The starting design is an antibody Fv directed against YigI, a medium/long-chain acyl-CoA thioesterase from Methylobacterium. Its heavy and light chains meet around an acidic target loop and extend over the neighbouring strands and a helix end. All structures and binding outcomes here are predictions from modelled interfaces, not measurements.

Target sequence: MTASFDPAEAGWQTVALSEFMDLIGPVWQRHTDESTHYGLLVAEKHRNRNGVAHGGVMATLLDMALGRTSSEAQGGRKQATINLDVQFLAPVQVGEFLVAECRVVRATRSIMFMHGTLRVGERVCAVAQGTWKILGA

Starting design: VH: QVQLVQSGAEVKKPGSSVKVSCKASGYTFDERPISWVRQAPGQGLEWMGRITVEFGLTNYAQKFQGRVTITADKSTSTAYMELSSLRSEDTAVYYCARRERETGTKPAKDYWGQGTTVTVSS VL: QSVLTQPPSASGTPGQRVTISCSGSSSKNIGGVVNWYQQLPGTAPKLLIYDDNKRARGVPDRFSGSKSGTSASLAISGLQSEDEADYYCAAPDSKYQTHVFGGGIKLTVL

Modelled complex:
């Protein structure tokens, strides 16, 4: 019997996002001193036909996490995705807690260059990089 | 080794501005963020904001948004905090601080400046 | 805006174990890592505990931290007279990569 992970007991809180993200969700967040981590407890609705988390779900979590990390670094200024490149490195099973950790690689006046990873524990499941437009810049 | 040395005490009139400096030495200046914290007499610590020096990115506590400006000059390894539209309630000691991250077996440590007393009086 | 609440004071006698608490605003979990600071009179704060329960460099093992979803605690065992100080919890705020301190607690060693 596998013990289920409870994000709330581990200090995570749900985050209100968009109607689209609610279809994927619930999404969890946990603030660290330098960034916010985002989490998704992979459920049956996230499966692809191979029985693992759909790559589109992983990419959706990354796009949201990278965009919010970019916005937070800019004091809450709104961002739009220009480009997102994802390498899928390992499968993610139903019941696993998938964590996105993102960072700024470079900031300009109007463009944010971003990097992110998805992990289950120490296992890196995806890496991503991309660019975000700072809206109104 | 690592030091943060702040500018001296200031006396200001209400409505004016103050700019406190924080000179860093003993580490790569833009490697870690610089945070600013103040403490009014007899009161607790209040986080004001920080600058991610590498990229010039700033984050401010909502209370100070619009009145505080944090900057850095990489050529002099100096961070600055400017607070405008001063009021008597802004009388406090202002600190800059930096965290040295943990590595392998070495735990994290904070380095704090000595504090700069700003007195706002008419 | 996140608020961290601490009792205003605590006391103990040398050799005792004391526990200092820090709680999030009404019914909400503390949504981020918790740090603890010690401030001796007339000095800058000193980091004691970071990342909920890790001791900072040079901090004796009689200081320990813990966190549940709703609160955090700093425990001091083997209380000594030099532990008389103000103690602050701190955590990331949920908004724009900002931070908040608790109101602080004055620990008196009797």
């Amino acid at each position: 019997m596998t013990a289920s992970f409870d994000p709330a007991e581990a200090g995570w809180q749900t985050v209100a996002l968009s109607e689209f993200m609610d279809l994927i969700g619930p999404v969890w967040q946990r603030h660290t001193d330098e960034s916010t981590h985002y989490g998704l407890l992979v459920a049956e609705k996230h499966r692809n036909r191979n029985g693992v988390a759909h790559g589109g779900v992983m990419a959706t979590l990354l796009d949201m996490a990278l965009g919010r990390t970019s916005s937070e670094a800019q004091g809450g200024r709104k961002q739009a995705t220009i480009n997102l490149d994802v390498q899928f490195l390992a499968p993610v099973q139903v019941g696993e807690f998938l964590v996105a950790e993102c960072r700024v690689v470079r900031a300009t006046r109007s463009i944010m260059f971003m990097h992110g990873t998805l992990r289950v524990g120490e296992r890196v499941c995806a890496v991503a990089q991309g660019t975000w437009k700072i809206l109104g810049a | 080794q690592v030091q943060l040395v702040q500018s001296g005490a200031e006396v200001k009139k209400p409505g004016s501005s103050v700019k406190v400096s924080c000179k860093a030495s003993g580490y790569t200046f833009d490697e870690r963020p610089i945070s600013w914290v103040r403490q009014a007499p007899g009161q607790g610590l209040e986080w004001m904001g920080r600058i991610t020096v590498e990229f010039g990115l700033t984050n401010y506590a909502q209370k100070f948004q619009g009145r505080v400006t944090i900057t850095a000059d990489k050529s002099t390894s100096t961070a600055y905090m400017e607070l405008s539209s001063l009021r008597s309630e802004d009388t406090a000691v202002y600190y800059c601080a930096r965290r040295e991250r943990e590595t392998g077996t070495k735990p994290a440590k904070d380095y704090w400046g000595q504090g700069t007393t700003v007195t706002v009086s008419s | 805006q996140s608020v961290l609440t601490q009792p205003p004071s605590a006391s103990g006698t040398p050799g005792q174990r004391v526990t200092i608490s820090c709680s999030g605003s009404s019914s909400k979990n503390i949504g981020g890592v918790v740090n603890w600071y010690q401030q001796l009179p007339g000095t800058a704060p000193k980091l004691l505990i970071y990342d909920d329960n890790k001791r900072a460099r040079g901090v004796p093992d009689r200081f320990s931290g813990s966190k549940s979803g709703t609160s955090a605690s700093l425990a001091i065992s083997g209380l000594q007279s030099e532990d008389e100080a103000d103690y602050y919890c701190a955590a990331p705020d949920s908004k724009y990569q900002t931070h908040v301190f608790g109101g602080g607690i004055k620990l008196t060693v009797l």

Numbering runs sequentially along each chain, without an antibody scheme. In the acidic loop, target D33 forms a salt bridge with heavy R99 and hydrogen bonds with heavy R50 and light N35, while target E34 pairs with heavy R32 and R101. Light G31 and V33 bond backbone to backbone with target H31, and light D52 pairs with target R30. Farther out, heavy F55 lies on the target strand V104–A107, and heavy N59 and light Q97 meet target E72 near the helix end.

## Light H99L

Light H99, in CDR-L3, only grazes target D33. With leucine in its place, the variant is predicted to bind far worse. No reliable pose emerges, so contacts cannot explain the result, although leucine plausibly makes a poor neighbour for an acidic loop.

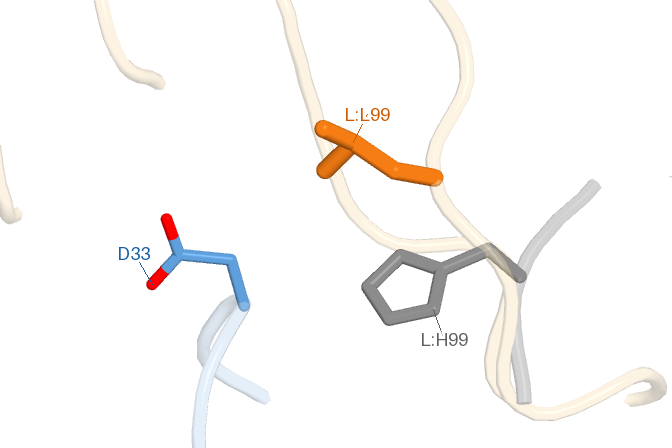
Light H99L beside target D33, with the old side chain in gray, the new one in orange and target residues in blue. These views use one predicted model apiece and draw its polar contacts as dashes; the description keeps to bonds found in a majority of the models.

## Heavy L57F

Heavy L57, in CDR-H2, rests against target A73. When it becomes phenylalanine, the modelled interaction gets stronger, and this variant becomes the parent. The ring retains target A73 and also reaches Q74, V104, A107 and M112, probably covering more of the largely nonpolar surface between helix and strands.

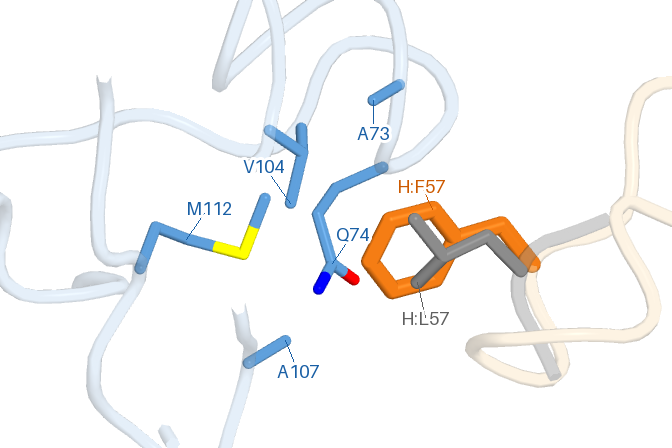
Heavy L57F with target A73, Q74, V104, A107 and M112.

## Heavy T52R + heavy F57L + light S94G

Heavy T52 has no stable target contact, heavy F57 covers the patch just described, and light S94 brushes target H31. The combination is a better predicted binder and is carried forward, with leucine restored at heavy 57.

Heavy R52 lightly touches target A73 and V104, heavy L57 sits on target A107, and the light G94 backbone hydrogen-bonds to target H31. Glycine's flexibility may permit that bond, but its contribution cannot be separated from the arginine's.

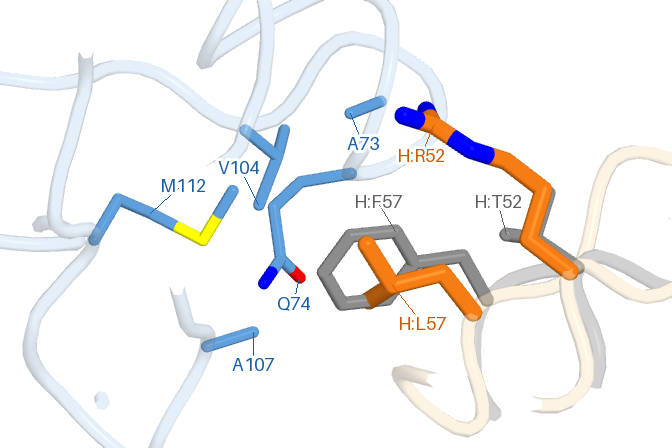
Heavy F57L and T52R with target A73, Q74, V104, A107 and M112.

## Light G32L

Light G32, in CDR-L1, lies just within reach of target G11, R30 and H31. Leucine here is predicted to be severely damaging. It packs against target H31, but light N29 loses its contacts with target A8 and Q13, suggesting that the added bulk displaces the binder loop.

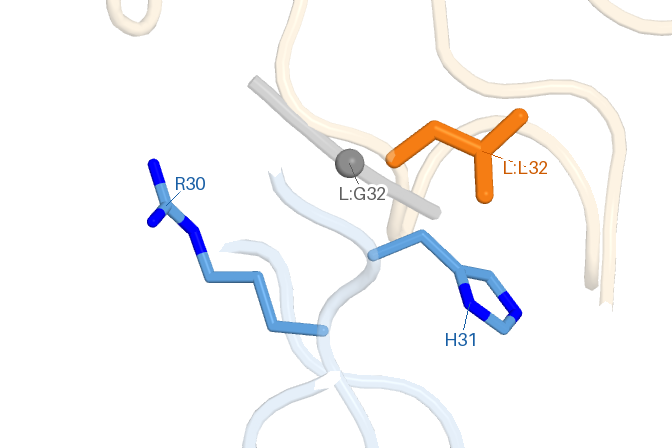
Light G32L with target R30 and H31.

## Heavy D30T + heavy R52G + light Q97G

Heavy D30 makes no lasting contact, heavy R52 skims target A73 and V104, and light Q97 leans on target E72. The calculation disfavors this variant. Neither new heavy residue engages the target. Light G97 bonds to target E72 through its backbone, but hydrogen bonds from light N29 to target A8 and light H99 to target D33 disappear. These losses may matter, though no single substitution can be blamed.

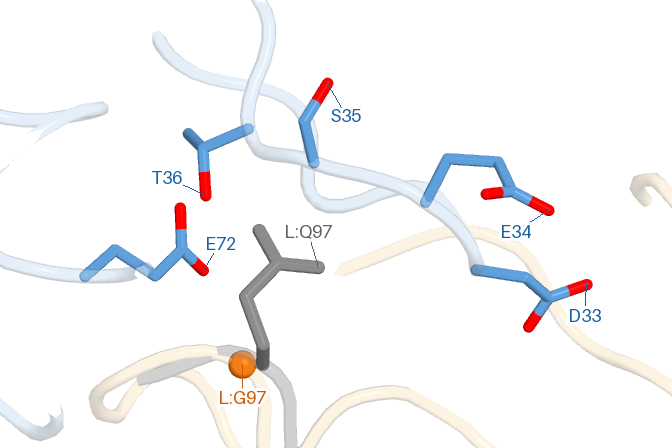
Light Q97G with target D33 to T36 and E72.

## Heavy F55N + heavy R101E

In the parent, heavy F55 covers target V104, V105 and R106, while heavy R101, in CDR-H3, has only marginal contact with target E34. The modelled interaction gets weaker with these substitutions. Heavy N55 exchanges packing for a hydrogen bond to the target V104 backbone, and heavy E101 puts a negative charge near target E34. Lost nonpolar burial and charge repulsion are both plausible costs.

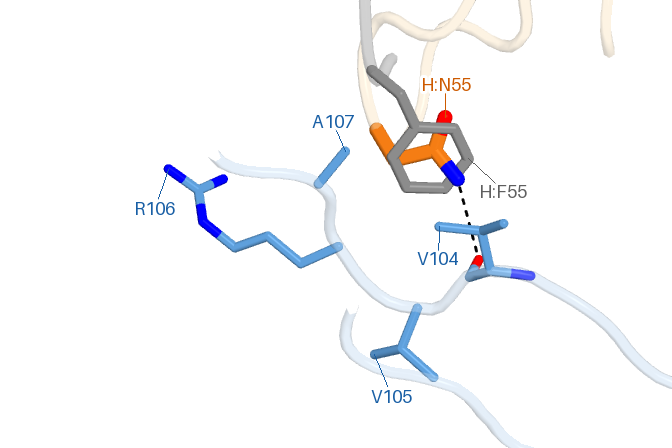
Heavy F55N with target V104 to A107.

## Light Q97P

Proline replaces the CDR-L3 glutamine that rests on target E72, giving a poorer predicted binder. Light P97 scarcely reaches that residue, light Y96 moves from target G75 and G76 toward H31, T32 and S35, and light H99 loses its bond to target D33. Proline's constrained backbone probably reshapes the binder loop.

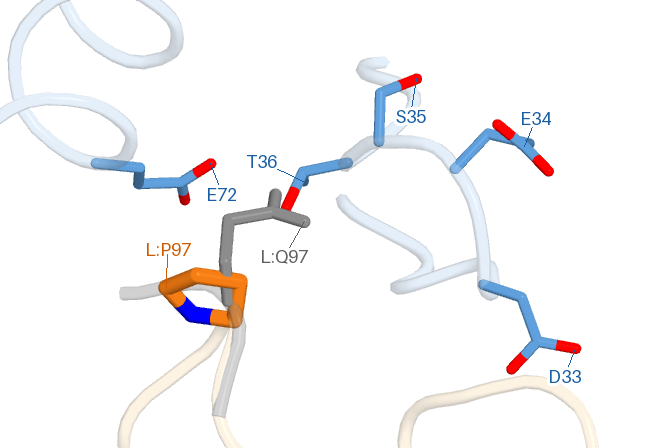
Light Q97P with target D33 to T36 and E72.

## Light N29Y + light G32W + light N35R

Within CDR-L1, light N29 hydrogen-bonds to target A8 and Q13, light G32 grazes target G11, R30 and H31, and light N35 bonds to target D33. The variant is predicted to bind much worse. Light R35 forms a salt bridge with target D33 and light W32 lies against target H31, but light Y29 has no stable contact. As with light G32L, large side chains seem to fit this close approach poorly, although their individual effects are unresolved.

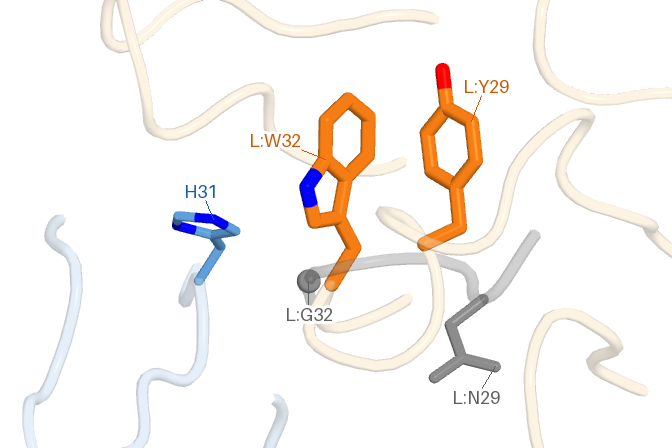
Light N29Y and G32W near target H31, with the old binder laid onto the new pose.

## Heavy R52Y

Heavy R52 makes only glancing contact with target A73 and V104. Tyrosine at this position is strongly disfavored by the calculation. It packs against target E34 and bonds to its backbone, while heavy L57 leaves target A107, heavy N59 loses its bond to target E72, and light N29 its bond to target A8. Accommodating the ring appears to cost more than its new contacts return.

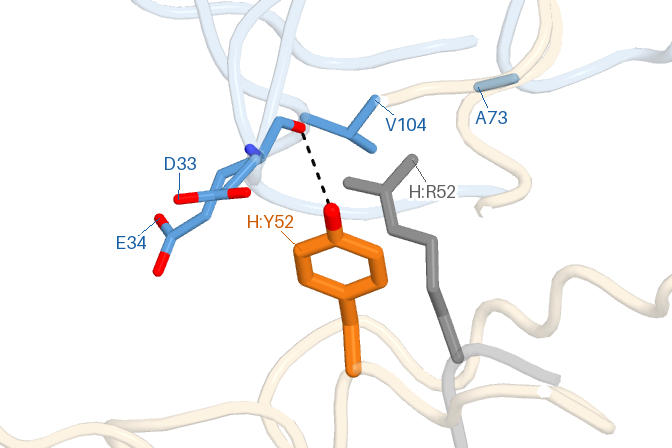
Heavy R52Y with target D33, E34, A73 and V104.

## Light G31D

Light G31 pairs its backbone with that of target H31. Substituting aspartate weakens the modelled interaction. The new residue hydrogen-bonds to target Q13 and rests on target H31, but the backbone pairing is gone, as are the bonds from light N29 to target A8 and Q13. Glycine probably lets the two main chains approach more closely.

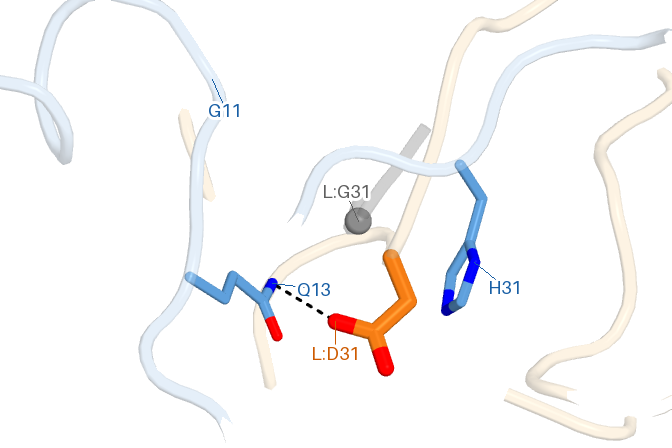
Light G31D with target G11, Q13 and H31.

## Heavy R52L + light H99L

Heavy R52 brushes target A73 and V104, and in the current parent light H99 both packs against target D33 and bonds to its backbone. The double substitution yields a far poorer predicted binder. Heavy L52 makes no persistent contact, and light L99 hardly meets target D33. Leucine's side chain cannot supply the histidine's hydrogen bond, and the earlier result for light H99L alone suggests that it accounts for much of the loss.

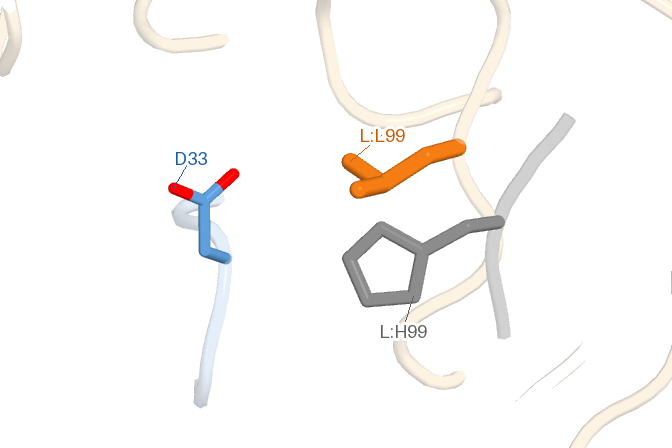
Light H99L with target D33.

## Heavy N59Y + light Y96Q

Heavy N59 bonds to the backbone of target E72, and light Y96 lies across target E72, G75 and G76. Changing both makes the modelled interaction much weaker. Heavy Y59 bonds to the backbones of target E72 and A73, but light Q96 retains only target E72, and heavy L57 leaves target A107. Losing a flat ring over the exposed glycines may contribute, as may crowding in CDR-H2.

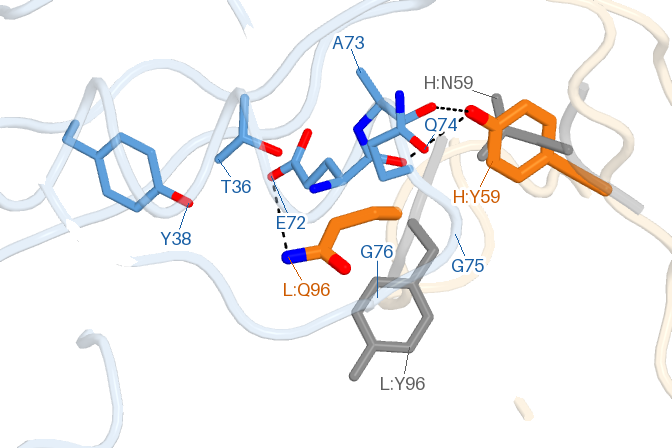
Light Y96Q and heavy N59Y with target T36, Y38 and E72 to G76.

## Light I30S + light Q97N

Light I30 lightly touches target G11 and Q13, while light Q97 sits against target E72. Together, the substitutions are predicted to be damaging. Light N97 preserves its packing and light S30 still grazes target Q13, but light N29 loses its bond to target A8 and its packing on target Q13. Isoleucine may help support CDR-L1, though this variant does not isolate it.

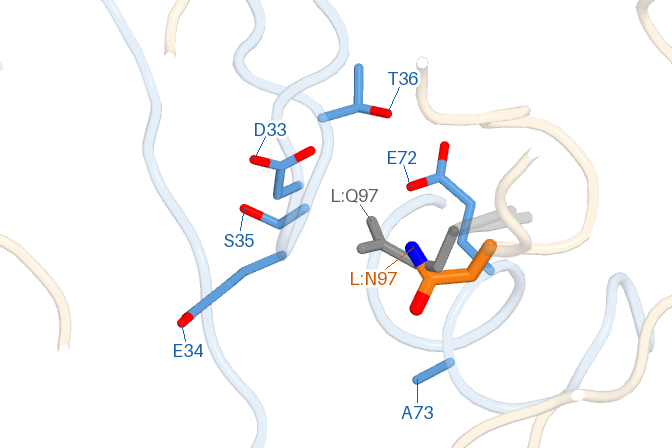
Light Q97N with target D33 to T36, E72 and A73.

## Heavy T58A + heavy R101K + light Q97Y

Heavy T58 and R101 just reach target A73 and E34, respectively, and light Q97 contacts target E72. The combination is predicted to be tolerated, with essentially no change, so the parent is retained. Light Y97 spreads over target S35, E72 and A73 and bonds to the target T69 backbone. Heavy A58 and K101 lack stable contacts and heavy L57 leaves target A107, so gains and losses may cancel.

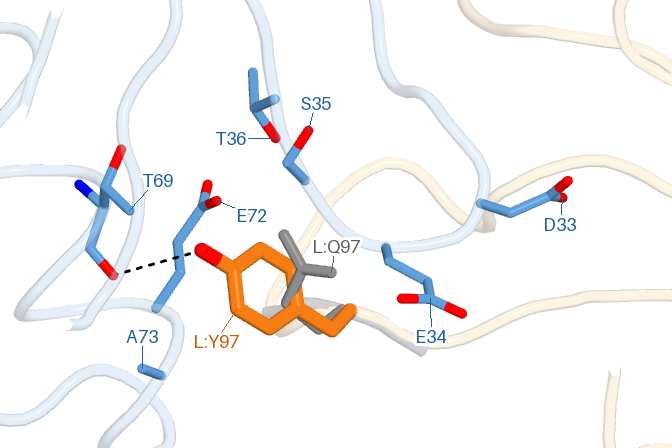
Light Q97Y with target D33 to T36, T69, E72 and A73.

## Heavy F55W + heavy N59Y

Heavy F55 lies along target V104 to R106, and heavy N59 bonds to target E72. With both enlarged, the variant is predicted to bind worse. Heavy W55 shifts to target A73 and A107, heavy Y59 makes only faint contacts around the helix end, and light Y96 leaves target G75 and G76. The larger rings probably alter how the whole Fv sits.

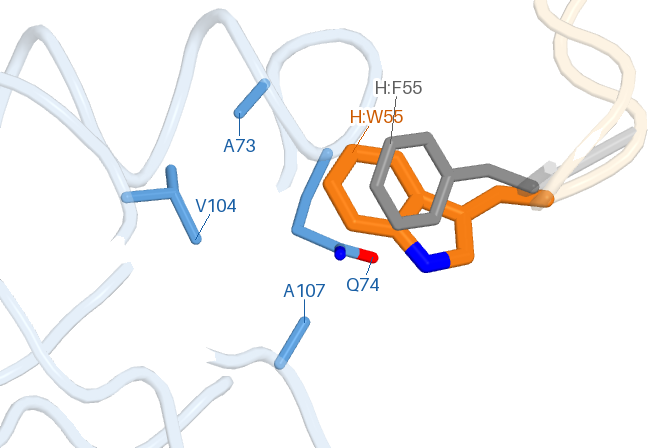
Heavy F55W near target A73, Q74, V104 and A107, with the old binder laid onto the new pose.

## Heavy R101K + light Q97G

Heavy R101 skims target E34, and light Q97 packs against target E72. This pair is favored by the calculation and becomes the parent. Heavy K101 and light G97 touch those same partners only lightly, and light N29 loses its bond to target A8, so the contacts do not explain the gain. Each substitution appeared earlier in a variant that brought no improvement, which suggests that the accompanying changes matter.

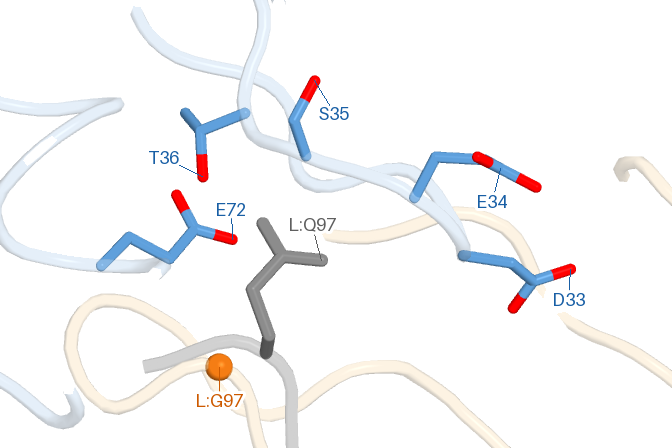
Light Q97G with target D33 to T36 and E72.

## Light N35R + light K95Y + light H99N

Light N35 and H99 both hydrogen-bond to target D33, while light K95 brushes target H31, E72 and G76. The modelled interaction gets weaker, and the parent stands. Light R35 forms a salt bridge with target D33, but light Y95 and N99 have no settled contacts. The loss fits the other replacements of light H99, although the accompanying substitutions may share responsibility.

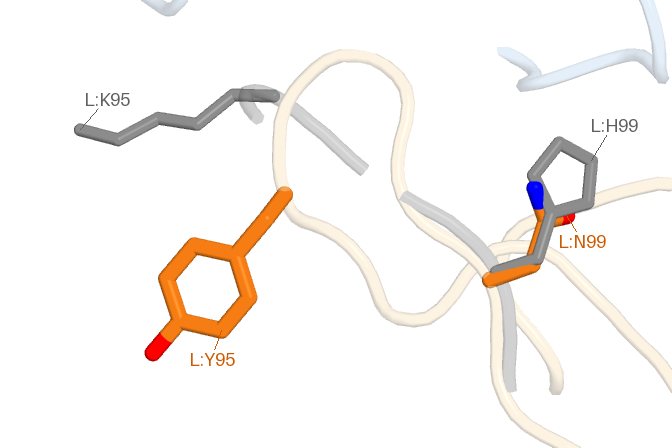
Light K95Y and H99N, with the old binder laid onto the new pose and no target residue close enough to be drawn.

## The final design and what the target favors

The best design overall carries heavy T52R + heavy R101K + light S94G + light Q97G. It is predicted to bind far better than the start, and its interface is modelled with confidence.

Final design: VH: QVQLVQSGAEVKKPGSSVKVSCKASGYTFDERPISWVRQAPGQGLEWMGRIRVEFGLTNYAQKFQGRVTITADKSTSTAYMELSSLRSEDTAVYYCARREKETGTKPAKDYWGQGTTVTVSS VL: QSVLTQPPSASGTPGQRVTISCSGSSSKNIGGVVNWYQQLPGTAPKLLIYDDNKRARGVPDRFSGSKSGTSASLAISGLQSEDEADYYCAAPDGKYGTHVFGGGIKLTVL

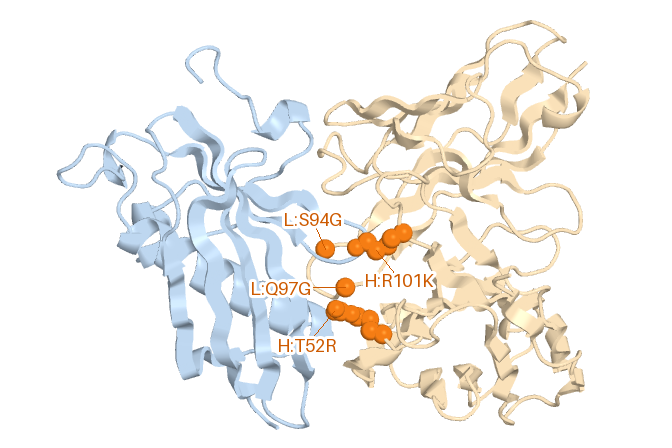
The final complex, with the target in pale blue, the binder in pale orange and side chains that differ from the start as orange spheres.

The predictions favor a binder that surrounds target D33 and E34 with positive charges and hydrogen-bonding groups: arginines at heavy 32, 50 and 99, asparagine at light 35 and histidine at light 99. Beside target H31 they favor small residues, with glycines at light 31 and 32 apparently allowing backbone pairing and keeping light N29 on target Q13. On the target strand V104–A107, they favor nonpolar packing by heavy F55 and L57, with phenylalanine also advantageous at heavy 57 in the starting background. Around the helix end, the preferred design keeps a small hydrogen-bond donor at heavy 59 and an aromatic ring at light 96. Heavy R52 with light G94, and heavy K101 with light G97, are supported as pairs.

The calculations disfavor leucine at light 99, added bulk at light 31 or 32, proline at light 97 and tyrosine at heavy 52. Evidence from combinations also argues against an acidic residue at heavy 101 and larger rings at heavy 55 and 59. On this target, a new contact is seldom predicted to help when it displaces those already made by neighbouring residues.